Engineer: The target is a TonB family protein from Hymenobacter.

Target sequence: MKHCSGCRYPVYKDGGVEGMLWAIGKNVRFPEHLQKDGKVFVQFTINEQGQVRNAVVKQGFRPDADSAAVRAVRLLGEFTPALDAQGRPIAVRQTVPVTFSLQ

Starting binder: MKAFKKYYIDQLVEDLFIGLQNDEDGIEQFQQMLMWLASNGEGKIVRKIIRRAIESKQTERLEEVLEDMEEDNEDVYEKVKEIYEEVKNE

The predicted pose of the binder on its target:
Amino acid sequence: MKHCSGCRYPVYKDGGVEGMLWAIGKNVRFPEHLQKDGKVFVQFTINEQGQVRNAVVKQGFRPDADSAAVRAVRLLGEFTPALDAQGRPIAVRQTVPVTFSLQ
Amino acid sequence: MKAFKKYYIDQLVEDLFIGLQNDEDGIEQFQQMLMWLASNGEGKIVRKIIRRAIESKQTERLEEVLEDMEEDNEDVYEKVKEIYEEVKNE
């Protein structure tokens, strides 16, 4: 996303970033025997069609939480894709935290 | 909708703030999310993130991020810079 003058960032169709975070929270399944707070950073591509692809763990917490986080991101609905300076759809890579809180 | 939704936003703000304090990966995550939120018109959330950083005396690191943002996308940078100046002068 560097040097993207005039570039439009992706927008989650069901409510932007706030809606995306809500959807991730609804999709996540808490791991058994969680004893402390943690978070997983999931990196993924939003392609030229606004679809989530190639979701992977960038920074993990524990294997079961990591798997749950990746799955939660993969279940996201569509985005309005990023557009370059000429208004053409482009694929972009994004990273989001998925938080596991005891609270 | 409700208290649970606000809970997720507050956690994002805290997660990004913690990232800002840590390492290059955390700073990169902070910058990317800040730009994404600003581009999507989420000025209220951007303000919360900036306020959290300023209240914790992270102004120097925040300004470094703003410099990188200016290089990356000047239009989005201007939106964030305006909010930063407003919060800084509160």
């Amino acid at each position: 996303m560097k040097h993207c003058s005039g570039c439009r960032y992706p927008v989650y169709k069901d409510g932007g970033v706030e809606g995306m975070l809500w959807a991730i929270g609804k999709n996540v399944r808490f791991p058994e025997h969680l004893q402390k707070d943690g978070k997983v950073f999931v990196q993924f591509t939003i392609n030229e069609q606004g679809q989530v692809r190639n979701a992977v763990v960038k920074q993990g917490f524990r294997p079961d939480a990591d798997s749950a986080a990746v799955r939660a991101v993969r279940l996201l609905g569509e985005f309005t894709p990023a557009l370059d300076a000429q208004g053409r759809p482009i694929a972009v890579r994004q990273t989001v935290p998925v938080t596991f809180s005891l609270q | 909708m409700k208290a649970f939704k606000k809970y997720y936003i507050d956690q994002l703000v805290e997660d990004l703030f913690i990232g800002l304090q840590n390492d290059e990966d955390g700073i990169e995550q902070f910058q990317q999310m800040l730009m994404w939120l600003a581009s999507n018109g989420e000025g209220k959330i951007v303000r919360k993130i900036i306020r959290r950083a300023i209240e914790s005396k992270q102004t120097e690191r925040l300004e470094e991020v703003l410099e990188d943002m200016e290089e990356d996308n000047e239009d989005v940078y201007e939106k964030v810079k305006e909010i930063y100046e407003e919060v800084k002068n509160e």

Analyst: Every structure and binding outcome discussed here is a computational prediction, not a measurement.

Engineer: The first trial changes binder glutamine 11 to leucine, leucine 12 to tyrosine and glutamate 42 to aspartate. What happens?

Analyst: In helix 1, Gln11 rests against target Thr99, and Leu12 against target Leu21 and Pro97. Loop residue Glu42 lies near the similarly charged target Glu18. Predicted binding is weaker. Tyr12 keeps both partners, but Leu11 loses Thr99, and Asp42 probably leaves the repulsion unresolved.

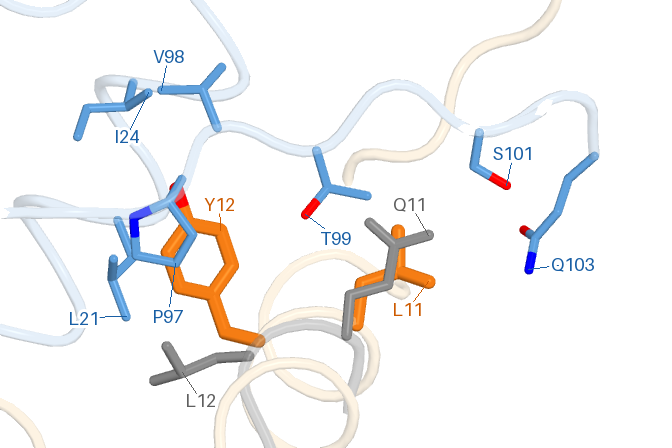
Leucine 12 to tyrosine and glutamine 11 to leucine near target Leu21, Pro97 and Thr99, with old side chains gray, new ones orange and target residues blue. Each close-up shows one of several predicted models, with close polar atoms joined by dashes; only those that persist from model to model count as bonds in the text.

Engineer: What about isoleucine 9 to valine, glutamine 11 to leucine and leucine 12 to tryptophan?

Analyst: Ile9, on the same helix as the other two, touches target Glu18. The combination weakens predicted binding. Trp12 adds a hydrogen bond to the target's Pro97 backbone, but Val9 and Leu11 hardly reach the target, and binder Asp15 loses its salt bridge to target Lys39. Those losses may outweigh the gain.

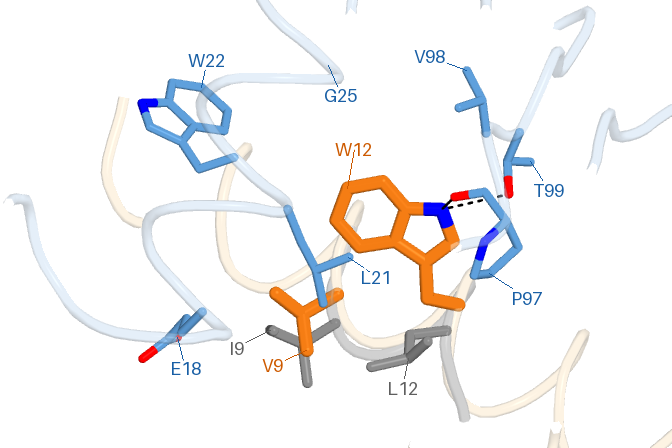
Leucine 12 to tryptophan and isoleucine 9 to valine, with target Glu18, Leu21 and Pro97.

Engineer: And tyrosine 8 to glutamine, leucine 12 to tyrosine and glutamine 32 to histidine?

Analyst: Tyr8, a turn from Leu12, lies against target Gly25, while Gln32 in helix 2 brushes target Gln94. Binding is predicted to be weaker. His32 hydrogen-bonds to Gln94, but Gln8 finds no lasting partner. Losing the ring at position 8 or enlarging position 12 could be responsible.

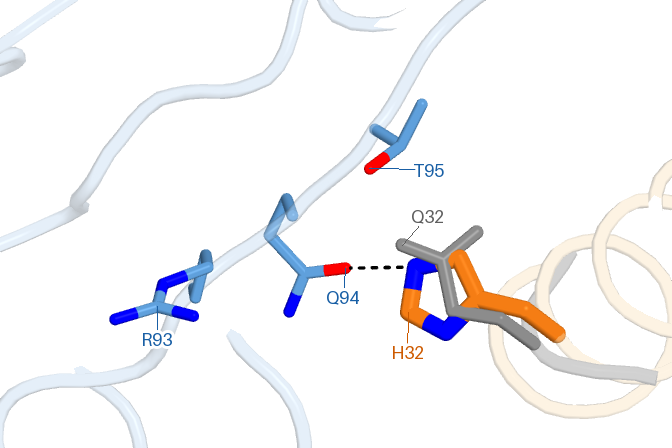
Glutamine 32 to histidine beside target Arg93, Gln94 and Thr95.

Engineer: Next come phenylalanine 4 to glutamate, isoleucine 18 to glutamate and glycine 19 to alanine.

Analyst: All sit in helix 1, where Phe4 grazes target Trp22 and the others make no consistent contact. Predicted binding is stronger, so this becomes the baseline. Binder Glu18 forms a salt bridge with target Lys39. That pairing may help, as may alanine's preference for helices, but no mutation's share is isolated.

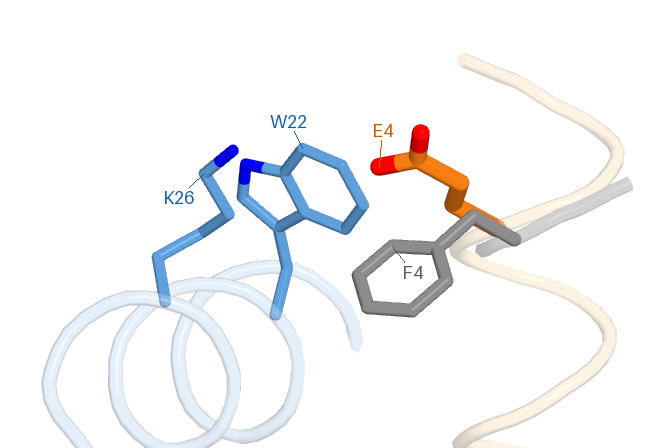
Phenylalanine 4 to glutamate near target Trp22 and Lys26.

Engineer: From there, how do glutamate 4 to leucine, tryptophan 36 to methionine and asparagine 73 to aspartate fare?

Analyst: Glu4 skims target Trp22 and Lys26, and loop residue Asn73 contacts target Gly6 and Cys7. Trp36 in helix 2 nestles among target Tyr9, Pro10, Val17, Met20, Ile46, Phe79, Gln94 and Val96. Predicted binding is far weaker. Leu4 settles against Trp22, but Met36 retains only Gln94, and Asp73 loses the hydrogen bond to Cys7's backbone. The underfilled pocket is a likely contributor.

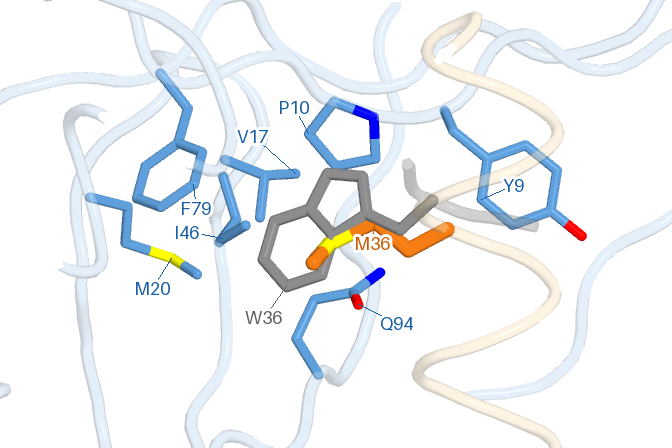
Tryptophan 36 to methionine, with target Tyr9, Met20, Phe79 and Gln94.

Engineer: What about glutamate 4 to glutamine, leucine 37 to valine and serine 39 to glutamate?

Analyst: Glu4 is peripheral. In helix 2, Leu37 touches target Val17, and Ser39 hydrogen-bonds to the target's Tyr9 backbone. The result is weaker predicted binding. Glu39 trades that bond for a salt bridge with target Arg8, and binder Asn40 loses its bond to the target's Pro10 backbone. These backbone bonds may matter more than the added charge pair.

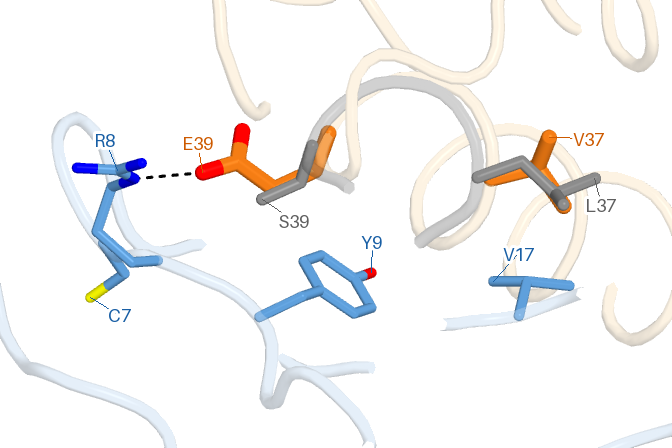
Serine 39 to glutamate and leucine 37 to valine near target Arg8, Tyr9 and Val17.

Engineer: And glutamine 11 to leucine, glutamine 29 to leucine and serine 39 to lysine?

Analyst: The original residues meet target Thr99, Phe41 and Tyr9, respectively. Predicted binding comes out weaker. Leu29 in helix 2 gains target Thr95, but Lys39 lacks serine's backbone bond, and binder Trp36 loses target Pro10 and Val17. A long side chain at position 39 may disturb this patch, whatever its charge.

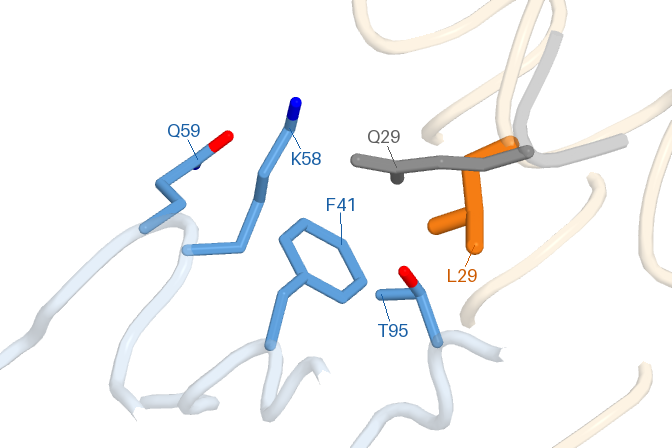
Glutamine 29 to leucine beside target Phe41 and Thr95.

Engineer: What does glutamine 31 to glutamate do alone?

Analyst: Gln31 in helix 2 has no regular target partner. Predicted binding is about the same, and the baseline stays. Glu31 also finds no partner, which probably explains the tolerance.

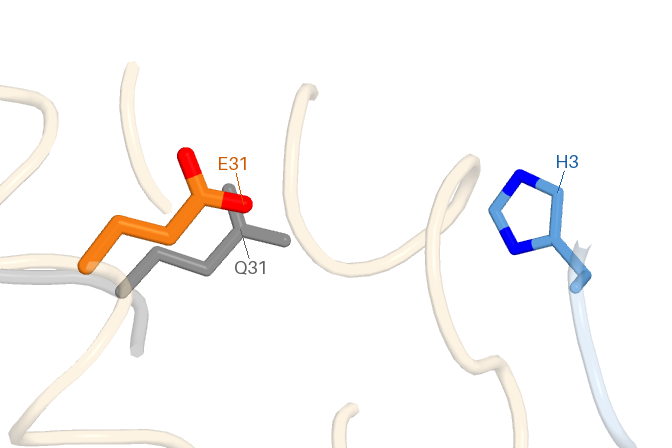
Glutamine 31 to glutamate, shown with target His3.

Engineer: How about tyrosine 7 to leucine, tyrosine 8 to tryptophan and methionine 33 to leucine?

Analyst: Tyr7 hydrogen-bonds to target Ser101, Tyr8 now contacts target Trp22 and Gly25, and Met33 in helix 2 meets target Val96. Together they give weaker predicted binding. Leucine's side chain cannot make Tyr7's bond, Trp8 keeps only Trp22, and Leu33 touches target Pro97 while binder Leu12 and Asp15 lose it. Helix 1 may sit less snugly.

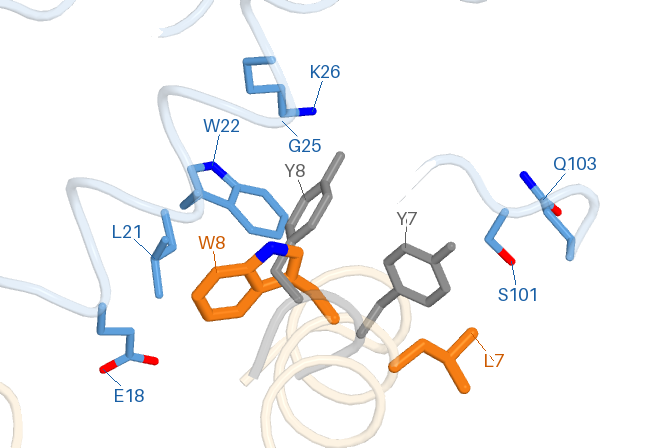
Tyrosine 8 to tryptophan and tyrosine 7 to leucine, with target Trp22, Gly25 and Ser101.

Engineer: What about tryptophan 36 to methionine by itself?

Analyst: Trp36 fills its largely hydrophobic pocket and hydrogen-bonds to the target's Pro10 backbone. With methionine, predicted binding is weaker. Met36 reaches only target Val17 and Gln94. Hydrophobicity alone seems insufficient, since methionine has neither the broad ring nor its hydrogen-bond donor.

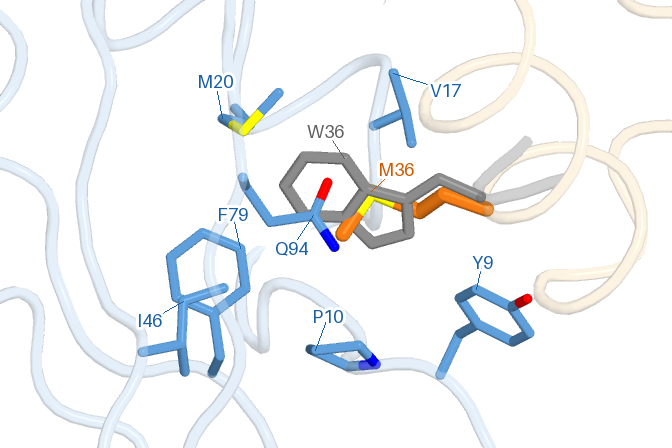
Tryptophan 36 to methionine near target Pro10, Val17, Ile46 and Gln94.

Engineer: And leucine 12 to proline?

Analyst: Leu12 spans target Leu21 and Pro97. This mutation weakens predicted binding. Pro12 keeps only Leu21, and binder Asp15 loses its salt bridge to target Lys39. Proline lacks the backbone hydrogen a helix uses, so the disturbance plausibly spreads to the next turn.

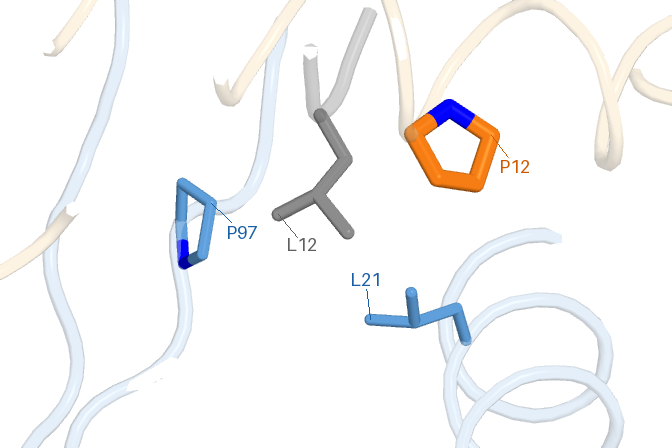
Leucine 12 to proline beside target Leu21 and Pro97.

Engineer: Next are glutamate 4 to leucine, asparagine 40 to glycine and isoleucine 45 to valine.

Analyst: Asn40 in helix 2 bonds to the target's Pro10 backbone and touches its Val11 and Val17. Glu4 and helix 3's Ile45 make little contact. Here predicted binding is weaker. Leu4 gains target Trp22, but Gly40 loses all of asparagine's contacts, which seems the likeliest cause.

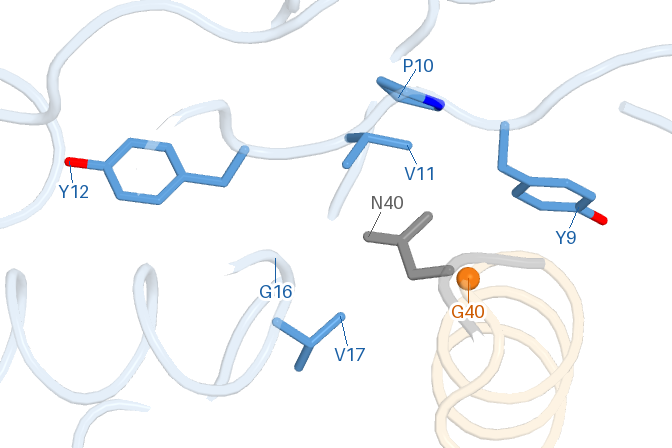
Asparagine 40 to glycine, with target Pro10, Val11 and Val17.

Engineer: What happens with leucine 37 to alanine?

Analyst: Leu37 presses against target Val17. Predicted binding is far stronger, making this the new baseline. Ala37 only grazes Val17, but binder Glu42 now touches target Gly16, hydrogen-bonds to Val17's backbone and escapes the like charge of target Glu18. Binder Gln32 also gains target Thr95. Trimming the side chain probably lets other residues settle into better positions. The earlier valine, tried alongside other mutations, may still have been too bulky.

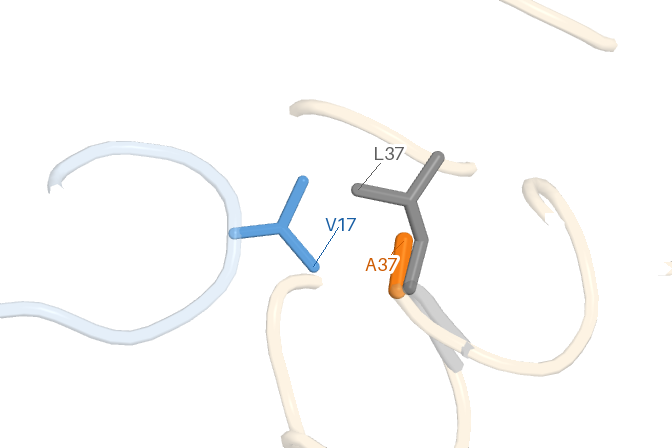
Leucine 37 to alanine beside target Val17.

Engineer: On that baseline, what about glutamine 29 to threonine?

Analyst: Gln29 leans on target Phe41. Predicted binding is essentially unchanged, and the mutation is not kept. Thr29 retains Phe41 and adds target Thr95, so an extra contact need not bring a gain.

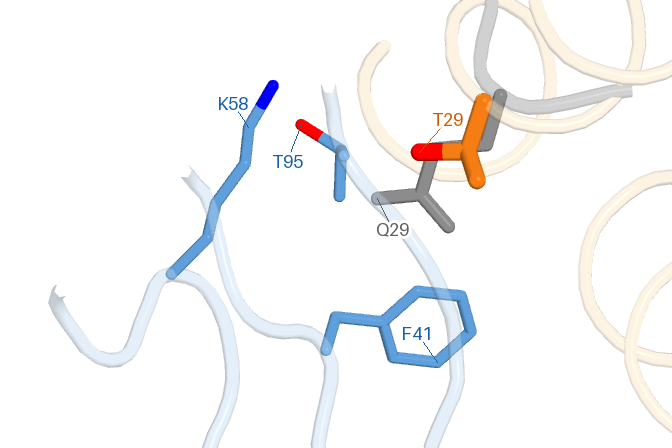
Glutamine 29 to threonine near target Phe41, Lys58 and Thr95.

Engineer: And aspartate 23 to leucine?

Analyst: Asp23 sits in a loop with no persistent target contact. The prediction is for weaker binding. Leu23 reaches target Phe41 and Gln59, but binder Trp36 loses target Val96, and binder Glu42 again approaches target Glu18. The new contacts may pull the binder out of its better position.

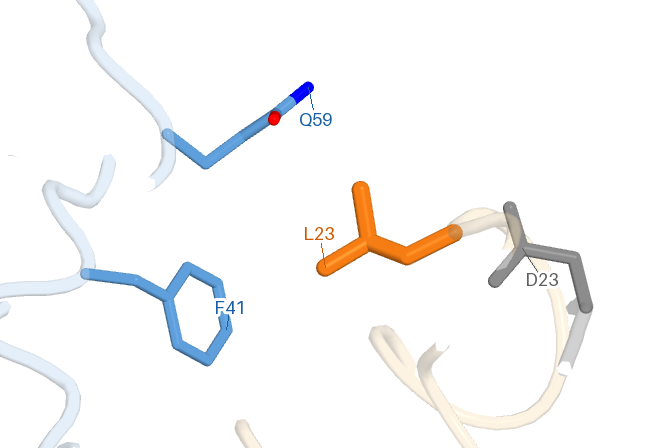
Aspartate 23 to leucine near target Phe41 and Gln59, with the old binder overlaid on the new pose.

Engineer: How does methionine 35 to tyrosine fare?

Analyst: Met35 in helix 2 lies against target Tyr9. Predicted binding becomes weaker. Tyr35 keeps that contact, but binder Asp72 in helix 4 loses its hydrogen bonds to target Ser5 and Gly6. The rigid ring may displace that target loop.

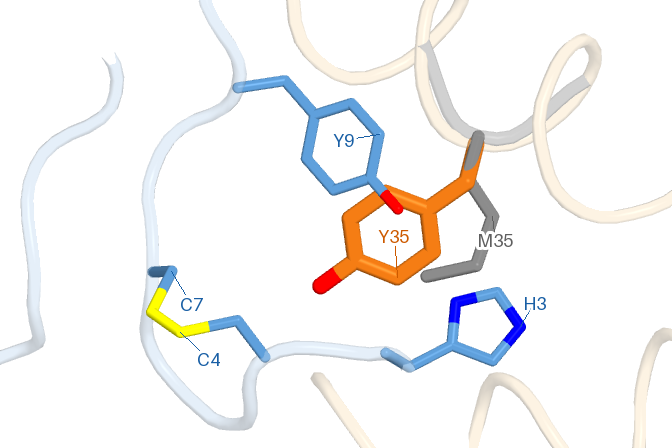
Methionine 35 to tyrosine, with target His3, Cys4, Cys7 and Tyr9.

Engineer: What about aspartate 15 to glycine, methionine 33 to glutamine and tryptophan 36 to methionine?

Analyst: Asp15 pairs with target Lys39, hydrogen-bonds to target Thr99 and touches target Pro97. Met33 now makes only glancing contacts, while Trp36 fills the pocket. Binding is predicted to be much weaker. Gly15 loses the polar bonds, Gln33 stays marginal, and Met36 keeps only target Tyr9, Val17 and Gln94. Both main helices probably lose an anchor at once.

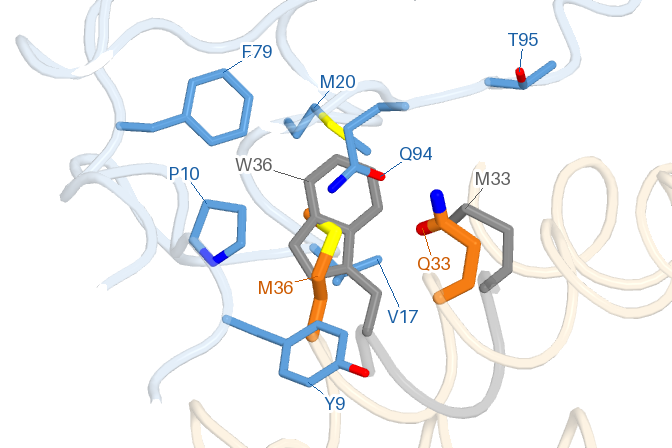
Tryptophan 36 to methionine and methionine 33 to glutamine near target Tyr9, Val17, Met20 and Gln94.

Engineer: And binder leucine 12 to glycine, glutamate 18 to methionine and glutamine 32 to methionine?

Analyst: Leu12 contacts target Leu21 and Pro97, Glu18 pairs with target Lys39, and Gln32 hydrogen-bonds to the target's Thr95 backbone. This trial gives far weaker predicted binding. Gly12 gives up the hydrophobic packing, Met18 the salt bridge, and Met32 the hydrogen bond, though it stays in contact. Any of these losses could contribute.

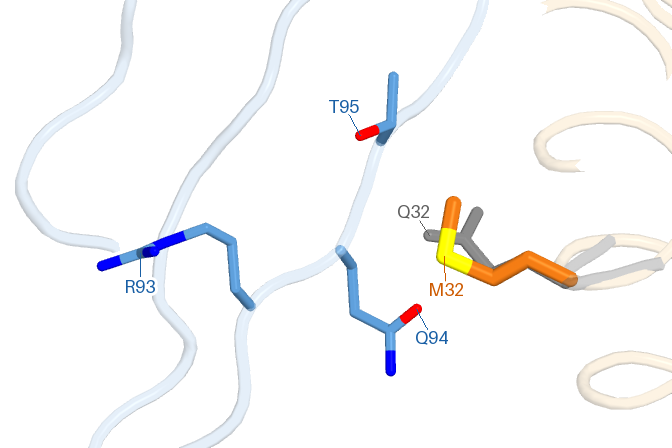
Glutamine 32 to methionine beside target Arg93, Gln94 and Thr95.

Engineer: Which design is best overall?

Analyst: The one carrying phenylalanine 4 to glutamate, isoleucine 18 to glutamate, glycine 19 to alanine and leucine 37 to alanine. Its predicted binding is far stronger than the starting binder's, and its interface is modelled with confidence.

Its sequence: MKAEKKYYIDQLVEDLFEALQNDEDGIEQFQQMLMWAASNGEGKIVRKIIRRAIESKQTERLEEVLEDMEEDNEDVYEKVKEIYEEVKNE

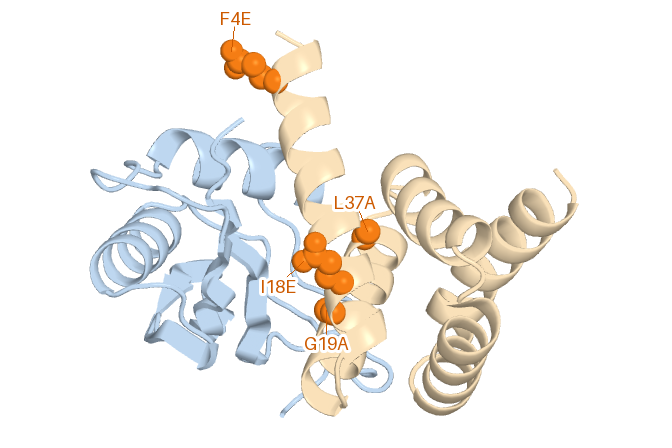
The whole final complex, with the target pale blue, the binder pale orange and side chains that differ from the start as orange spheres.

Engineer: So what does this target want from a binder?

Analyst: On helix 2, the predictions favor tryptophan at position 36 to fill the pocket and a small alanine at 37, opposite target Val17. Both are supported by single mutations. Around them, the neutral polar Gln32, Ser39 and Asn40 bond to the target's backbone, as does loop residue Glu42, while flexible Met35 suits target Tyr9.

On helix 1, they favor leucine at 12 against target Leu21 and Pro97, with Tyr8 and Gln11 alongside. Acidic residues at 15 and 18 pair with target Lys39, and Glu4 ends up paired with target Lys26. Most of the evidence for this helix comes from combined mutations, so it is less certain.

Positions 29 and 31 tolerate the polar replacements tried. The predictions argue against proline or aromatic rings at 12, long charged side chains at 39, tyrosine at 35, leucine at 23, and glycine in place of a contacting side chain. They tend to favor preserving the pocket and the backbone hydrogen bonds over adding contacts at their expense.